# Reading the interface between a minibinder and a calcineurin-like phosphoesterase

The starting design was a 64-residue, three-helix minibinder that sat with its first helix and the following loop against a calcineurin-like phosphoesterase domain-containing protein from Pseudomonadota. The complexes were predicted, and all effects on binding were computed from them rather than measured.

Target sequence: MKLALYSDLHLEFLFPGWEPPALDVDVIILAGDIDKHVRGIEWAAATFPDKPVIYVVGNHEFYDADIGIISDMRKTAARLGIHFLENDAIKIEGVRFLGTTLWSDFALYGNSGDAMRVAQRYINDYSEIRKQGGLIEPEDTAALYHTAAAWLDDELSKPFHGKTVVVTHFAPHRGCVAAEFVGGALTPYFTADMAPLMAKHKIALWAFGHTHGNVDFESEHGCRIISNQRGYPNEFSKSGNGFRENLVIDV

Starting binder: MTEEERRAEEALEKVYRILAFYHDVLSREILRRLYDRADRIAGDAEALEEMARKLAGGGFDELL

Structure prediction before any mutation:
Amino acid sequence: MKLALYSDLHLEFLFPGWEPPALDVDVIILAGDIDKHVRGIEWAAATFPDKPVIYVVGNHEFYDADIGIISDMRKTAARLGIHFLENDAIKIEGVRFLGTTLWSDFALYGNSGDAMRVAQRYINDYSEIRKQGGLIEPEDTAALYHTAAAWLDDELSKPFHGKTVVVTHFAPHRGCVAAEFVGGALTPYFTADMAPLMAKHKIALWAFGHTHGNVDFESEHGCRIISNQRGYPNEFSKSGNGFRENLVIDV
Amino acid sequence: MTEEERRAEEALEKVYRILAFYHDVLSREILRRLYDRADRIAGDAEALEEMARKLAGGGFDELL
């Protein structure tokens, strides 16, 4: 099976937008931060009308909105034929796809209390996303993580004769952390340690976004971990982040 | 270009790469202040290298 992977397109900030190349792939994976609210889903349906599209939301889909708009996103995706996955699975041509935003538990370096305090101070999620009329808090997104992690473990435990692909927005492994951010105060916000899950279950591929820089490596448990994050044009940076418009992944 | 000028340009590029990483999650006002600081010290390689280390470590308070 051939996959295309895109994330962190941030179409809410790009003018005149972006159009992907035509690729000979079986499935399109969108791993979050495509656009605000339902707009990324509408863009996906217009852009890939003849391919199955898997859509996992990131944190930016919720900006200027209540976390509860997830229900409107599901309805829009169903109407437009987009495979919207939030603690959901789908089988396409003998491959099982599991999708969730994931979030994080802030526990990568052990002290989740300190990591939550730093995140609440600096991370826009906690000033831009609402929950039931108030602002969402680090404890709320950690609870979303625990629900997602438990769901992943339960779903992966079901018998399946084929390859499994997991799609998250948040990073699933210490190897996703660029060297300069190792030990950083915000690093536990971006990254959850899902290595125990990868040890327990057979996962062929884990696609993600949200981090700086793109990676493609094999975990110690045989899981391929890959991102294809576009990010922002940086007019003062000449090196870019390794985004590949024509990336094709074989599973 | 002198060795000192090259060092400062490399350090500035590193600061911008780290700020690009945070662009997704820091407020526009915090980012503006950090970019303004980088611009004010753009020719000072040692100051830029120190800024890059503080940013990557999440130590924004001293930079704001």
């Amino acid at each position: 099976m051939k996959l295309a992977l895109y994330s962190d397109l941030h179409l809410e900030f790009l003018f005149p937008g972006w159009e992907p190349p035509a690729l000979d792939v079986d499935v399109i994976i969108l791993a979050g931060d495509i656009d605000k609210h339902v707009r990324g889903i509408e863009w996906a349906a217009a852009t890939f009308p003849d391919k199955p599209v898997i859509y996992v939301v990131g944190n930016h889909e919720f900006y200027d909105a209540d976390i509860g708009i997830i229900s409107d996103m599901r309805k829009t995706a169903a109407r437009l034929g987009i495979h919207f996955l939030e603690n959901d699975a789908i089988k396409i041509e003998g491959v099982r796809f599991l999708g969730t935003t994931l979030w994080s538990d802030f526990a990568l370096y052990g002290n989740s209390g300190d990591a939550m305090r730093v995140a609440q101070r600096y991370i826009n999620d906690y000033s831009e996303i609402r929950k039931q009329g108030g602002l969402i808090e680090p404890e709320d997104t950690a609870a979303l993580y625990h629900t997602a992690a438990a769901w992943l473990d339960d779903e992966l435990s079901k018998p399946f004769h084929g390859k499994t692909v997991v799609v998250t927005h948040f990073a699933p492994h210490r190897g996703c952390v660029a060297a300069e951010f190792v030990g950083g105060a915000l690093t536990p916000y971006f990254t959850a340690d899902m290595a125990p899950l990868m040890a327990k279950h057979k996962i062929a591929l884990w696609a993600f976004g949200h981090t700086h820089g793109n990676v493609d490596f094999e975990s110690e448990h045989g899981c391929r971990i890959i991102s294809n994050q576009r990010g922002y044009p940086n007019e003062f940076s000449k090196s870019g982040n390794g985004f590949r418009e024509n990336l094709v992944i074989d599973v | 270009m002198t060795e000192e000028e090259r060092r400062a340009e490399e350090a500035l590029e590193k600061v911008y790469r780290i700020l690009a990483f945070y662009h997704d999650v820091l407020s526009r006002e915090i980012l503006r202040r950090l970019y303004d600081r980088a611009d004010r010290i753009a020719g000072d390689a040692e100051a830029l290298e120190e800024m890059a280390r503080k940013l990557a470590g999440g130590g924004f308070d001293e930079l704001l």

On helix 1, binder I18, F21 and Y22 gathered around target F181. The loop placed binder D24 against target H10 and H60, while the backbone of binder V25, L26 and S27 hydrogen-bonded to target N124. In the binder's tail, F60 rested on target Y122 and L186, and D61 formed a salt bridge with target R121.

## The F181 patch and the N124 edge

The variant Y22I/S27L was expected to be a far weaker binder than the start. Binder Y22 had covered target F181 and L186, and the S27 backbone had bonded to target N124. The variant could not be placed reliably, so lost aromatic packing and a disturbed loop were both only possible explanations.

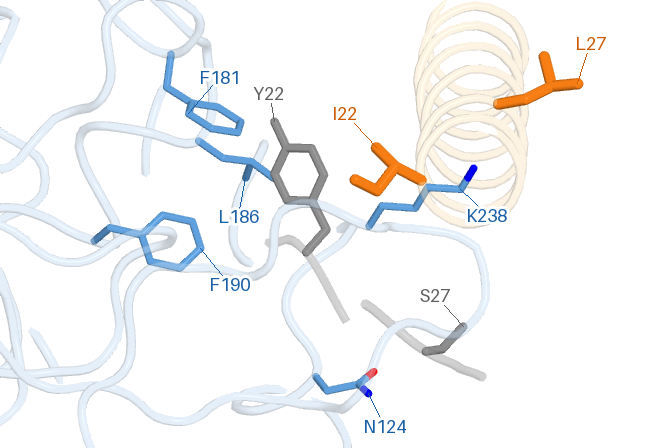
Y22I/S27L laid onto the earlier pose near target N124, F181 and L186, with old side chains gray, new ones orange and target residues blue. In every panel, a dashed line is a polar contact in that particular model; a bond that most other predictions lack is treated as absent in the text.

With F21H, the modelled interface improved, and this variant became the current lead. The phenylalanine had touched target F181, F190, T211 and H212. Histidine gave up H212 but added a hydrogen bond to the T211 backbone, suggesting that this pocket suited a ring with a polar edge.

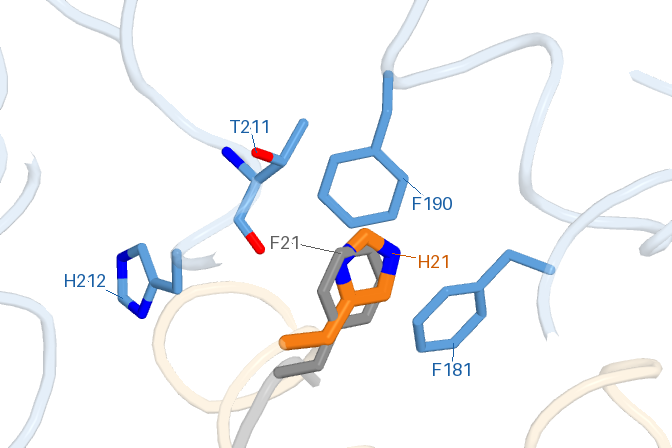
F21H among target F181, F190, T211 and H212.

L26S made the modelled interaction much weaker. Binder L26 had leaned on target Y122 while its backbone bonded to target N124, and with serine no trustworthy placement emerged. Serine offers the same backbone groups, so the leucine side chain probably helped hold the loop in position.

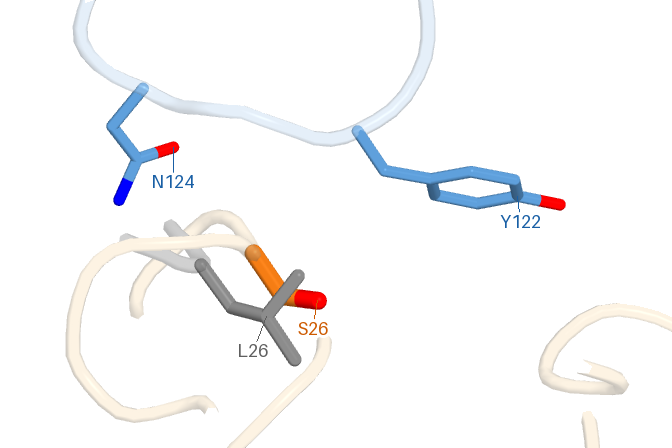
L26S beside target Y122 and N124.

For L26G/R28W, the modelled interface deteriorated sharply, and the binding pose was uncertain. Glycine removed the side chain that met target Y122, while tryptophan replaced an arginine that only grazed target F13. Losing leucine would fit the serine result, though the tryptophan may have contributed.

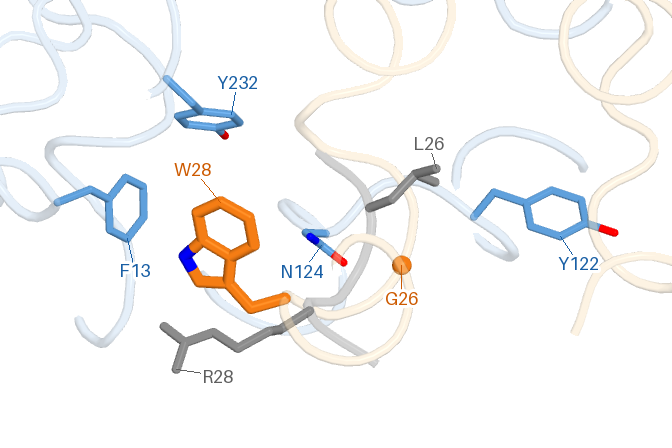
L26G/R28W with target F13, Y122, N124 and Y232.

## The target loop around F236

A20R/H23V left the modelled interaction about as strong as before and was not kept. Binder A20 had offered only a backbone hydrogen bond to target H212. Arginine retained it, reached target N241, and bonded to target S237 and the backbone of S239 and G240. Binder V23 lay against target Y232 as histidine had. The added contacts brought no evident net benefit.

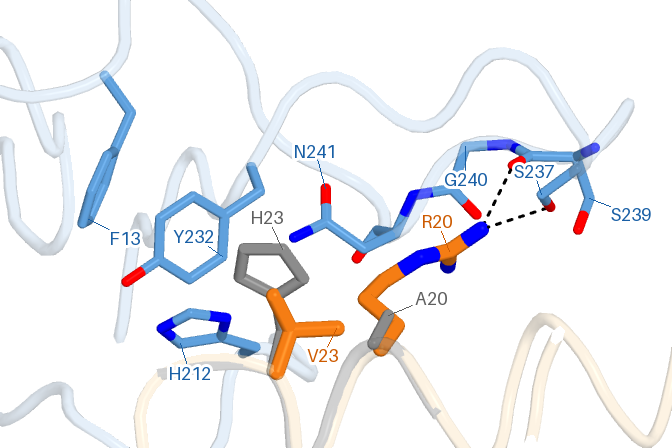
A20R/H23V with target H212, Y232, S237, S239, G240 and N241.

A20R/I30L/Y35K was expected to be a stronger binder, and all three substitutions were carried forward. Here binder R20 lay along target Y232, F236 and S237 and bonded to the backbone of S237 and S239. On helix 2, L30 met target Y122 and K35 met target F236, where their predecessors had made no consistent contact in the current lead. Binder L19 and H23 also closed in on F236. Better burial of that ring was a plausible cause, but no single substitution could be credited.

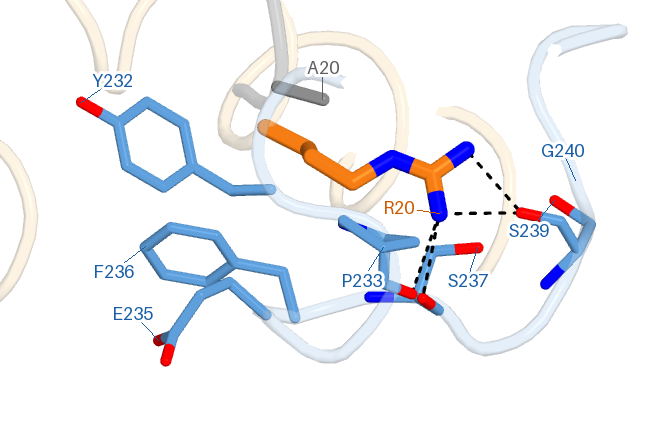
A20R against target Y232, F236, S237 and S239.

The modelled interaction got weaker with L19K/R20N. Binder K19 traded leucine's contact with target F236 for a salt bridge to target E235. The shorter N20 still touched F236 and bonded to target H212 and the Y232 backbone, but lacked arginine's bonds to target S237 and S239. Binder Y16 and H23 also left F236, and new polar contacts from binder E9 and E13 apparently did not compensate.

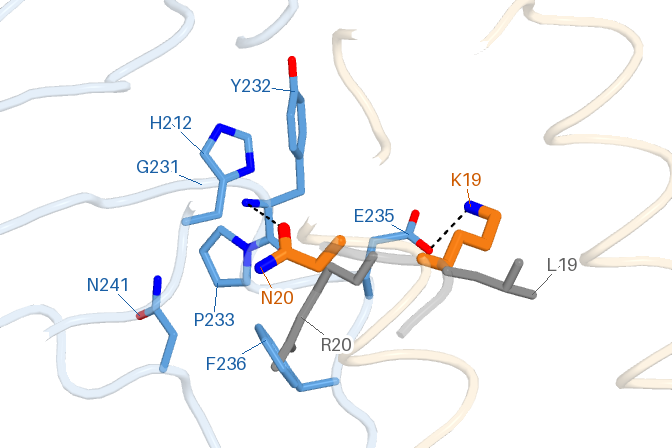
L19K/R20N near target H212, Y232, E235 and F236.

L31D caused a large deterioration of the modelled interface. Binder L31 had rested against target F236, and the aspartate variant had no dependable pose. A carboxylate is costly to bury beside a phenyl ring, so this position probably needed a nonpolar side chain.

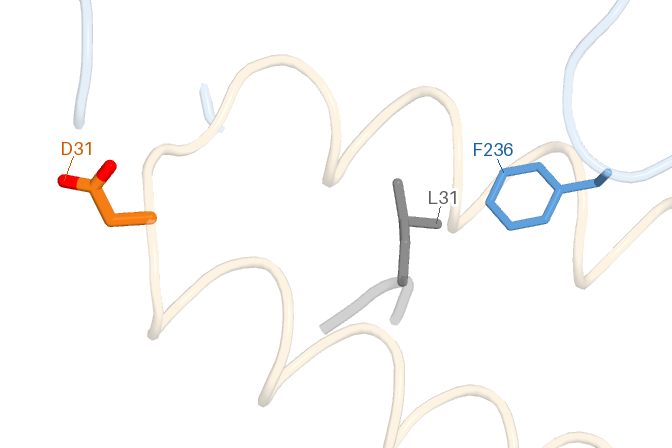
L31D laid onto the earlier pose beside target F236.

## The histidine pocket and its flanks

H21N/D24E was expected to be a weaker binder. Binder N21 stayed on target F181 but lost histidine's packing and hydrogen bond with target T211. Binder E24 kept the aspartate's contacts, remained near the like charges of target D8 and D33, and added a bond to target H210. The loss at T211 offered the simpler explanation, although the longer acid could also have fitted poorly.

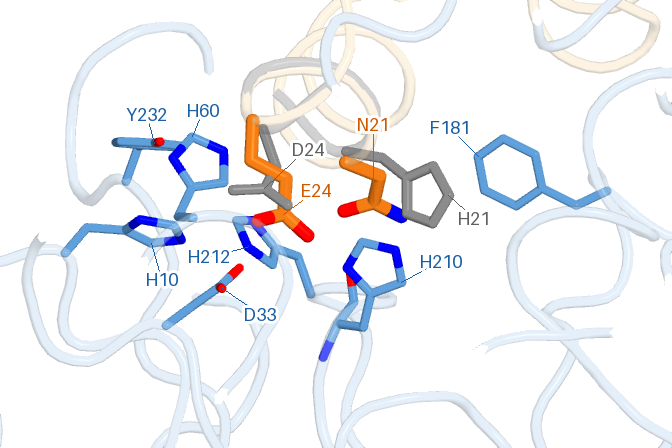
H21N/D24E with target H10, D33, H60, F181, H210 and H212.

With L19V/R20N/F60L, the modelled interaction became far weaker. Binder V19 no longer held target F236, and N20 exchanged arginine's contacts along that loop for bonds to target H212 and the Y232 backbone. Binder L60 kept target Y122 but lost L186. Each side chain had shrunk, and the packing losses may have added up.

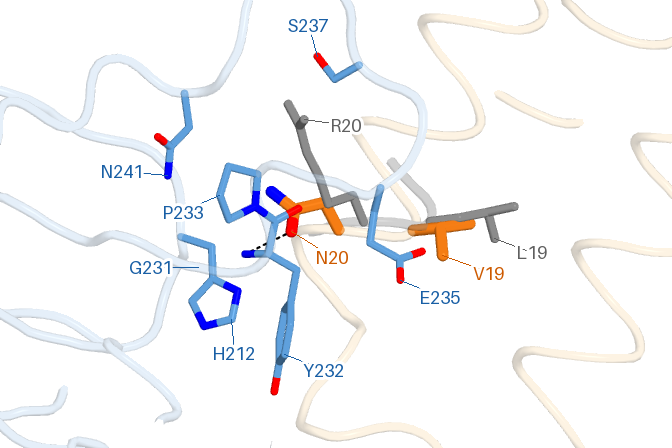
R20N and L19V near target H212, Y232, E235 and S237.

The modelled interface deteriorated greatly with H23V/S27N, which could not be positioned with any certainty. Binder H23 had touched target Y232, E235 and F236, and the S27 backbone had bonded to target N124. Since V23 had been tolerated earlier, suspicion fell on S27N. A serine just before a helix often caps it, a role that would also fit the result with S27L.

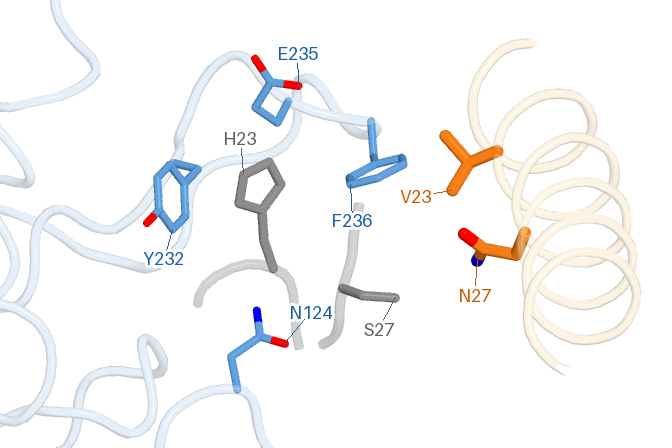
H23V/S27N laid onto the earlier pose near target N124, Y232, E235 and F236.

V25Y/G58V was expected to be a much weaker binder, and its pose was unresolved. Binder V25 had nestled among target I123, Y189 and F190 with its backbone bonded to N124, whereas binder G58 only brushed target A185. Tyrosine may have overfilled the pocket, or valine may have strained a turn that relied on glycine.

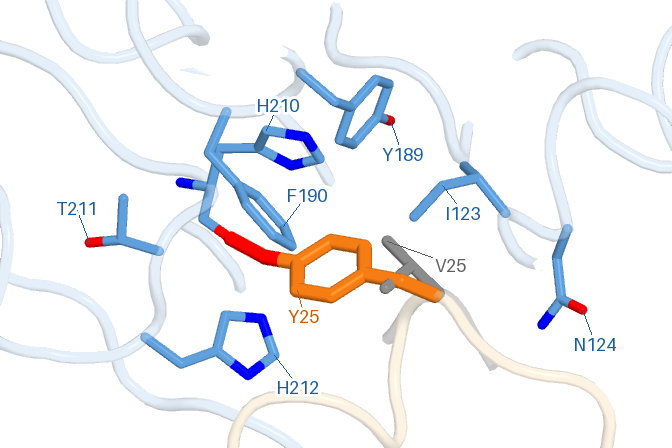
V25Y among target I123, N124, Y189 and F190.

## The rim and the supporting helices

R17E/R28P/L30I weakened the modelled interaction. Binder E17 turned a glancing contact into a hydrogen bond with target S239, but P28 lost arginine's slight touch on target F13, and I30 scarcely reached target Y122. The backbone bonds from binder L26 and S27 to target N124 also disappeared, perhaps because proline or the branched isoleucine shifted the start of helix 2.

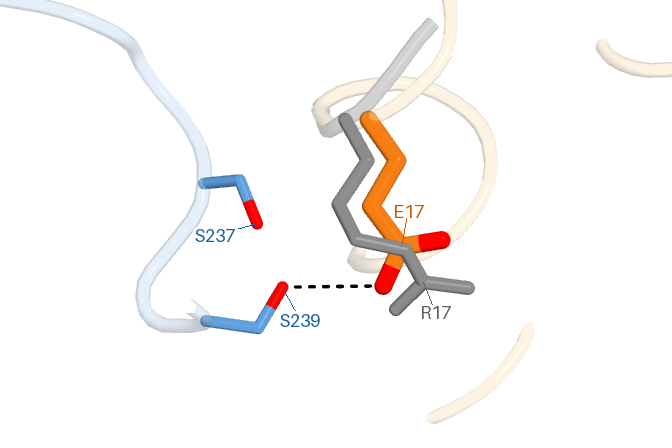
R17E beside target S237 and S239.

R40A/M51F improved the modelled interface and became the current lead. Neither binder position contacted the target consistently, before or after. Elsewhere, binder R20 and H23 gained contacts with target E235, and binder D24 bonded to target N59. A change within the helical bundle was conceivable, but direct contacts did not explain the gain.

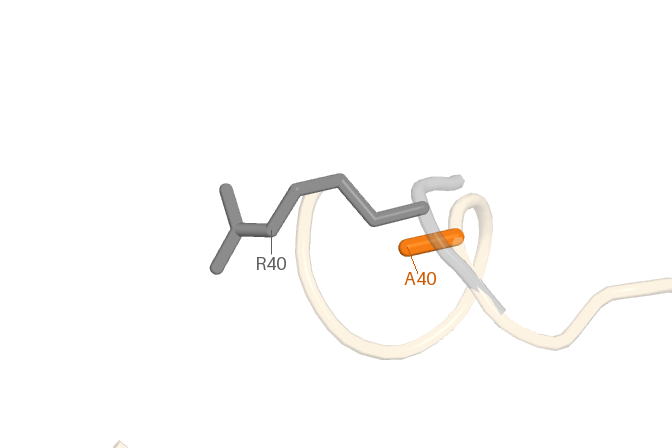
R40A, with no target residue close enough to be drawn.

The modelled interaction got stronger with H23V/D61E, and both substitutions were kept. Binder V23 preserved the packing against target Y232, E235 and F236 without histidine's hydrogen bond to E235. Binder E61 lost aspartate's bond to target Y122, but kept the salt bridge to target R121 and now lay against that side chain. Binder R20 also regained contacts with target Y232 and S237. Glutamate's reach may have helped, though it was never tested alone.

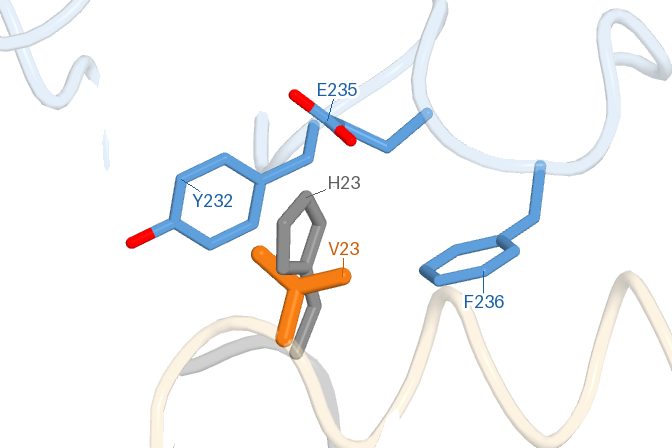
H23V against target Y232, E235 and F236.

## The pocket beside Y232

V23M/D24W was expected to be a far weaker binder than the current lead. Binder M23 kept target Y232 and F236 but lost E235. Binder W24 lay against the pocket and reached target F13, yet lacked aspartate's side-chain hydrogen bonds to target H10, H60, H210 and Y232. The salt bridge from binder R28 to target E235 vanished too. Bulk appeared to be a poor replacement for that polar network.

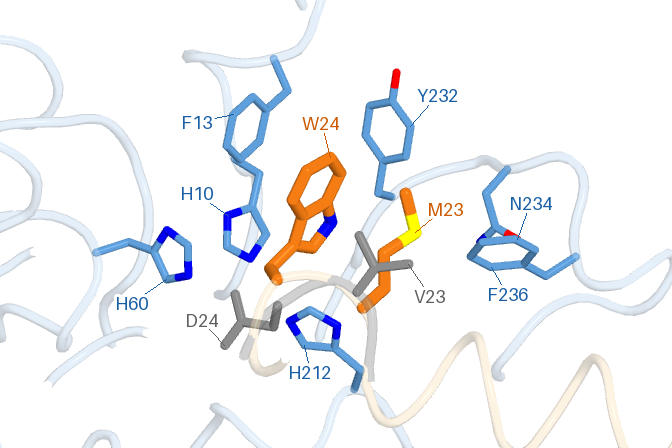
V23M/D24W with target H10, F13, H60, H212, Y232 and F236.

## The whole interface

The best design carried A20R/F21H/H23V/I30L/Y35K/R40A/M51F/D61E. Its interface was confidently predicted, and it was expected to be a far stronger binder than the start.

Final binder: MTEEERRAEEALEKVYRILRHYVDVLSRELLRRLKDRADAIAGDAEALEEFARKLAGGGFEELL

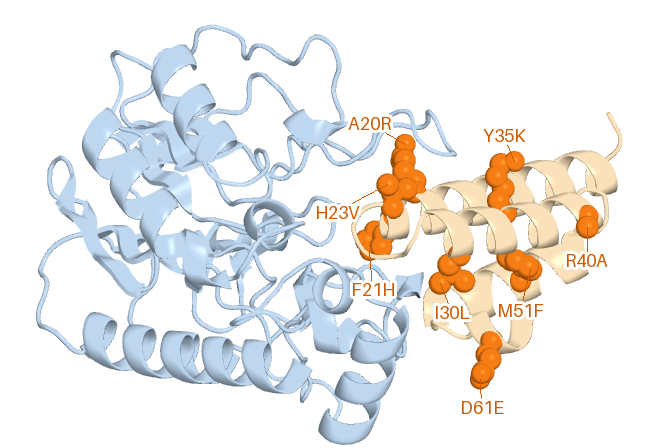
The whole final complex, with the target pale blue, the binder pale orange and side chains that differ from the start as orange spheres.

The predictions favored an intact central binder loop: D24 bonding into the target's histidine pocket despite nearby acids, a compact V25, a hydrophobic L26 on target Y122, and S27, with the loop backbone bonded to target N124. Beside target F181, they favored an aromatic Y22 and a histidine at binder position 21 that could bond to the target T211 backbone.

Around target F236, the preferred designs supplied nonpolar surface from binder L19, V23, L31 and the stem of K35, with a long R20 reaching the target loop's backbone. On the other flank, binder L30 and F60 covered target Y122, and E61 paired with target R121.

The clearest things to avoid were a small polar residue at binder position 26 and an acid at 31. Variants that put bulk at 24 or 25, replaced S27 or shortened R20 were also disfavored, although those changes always came with other substitutions.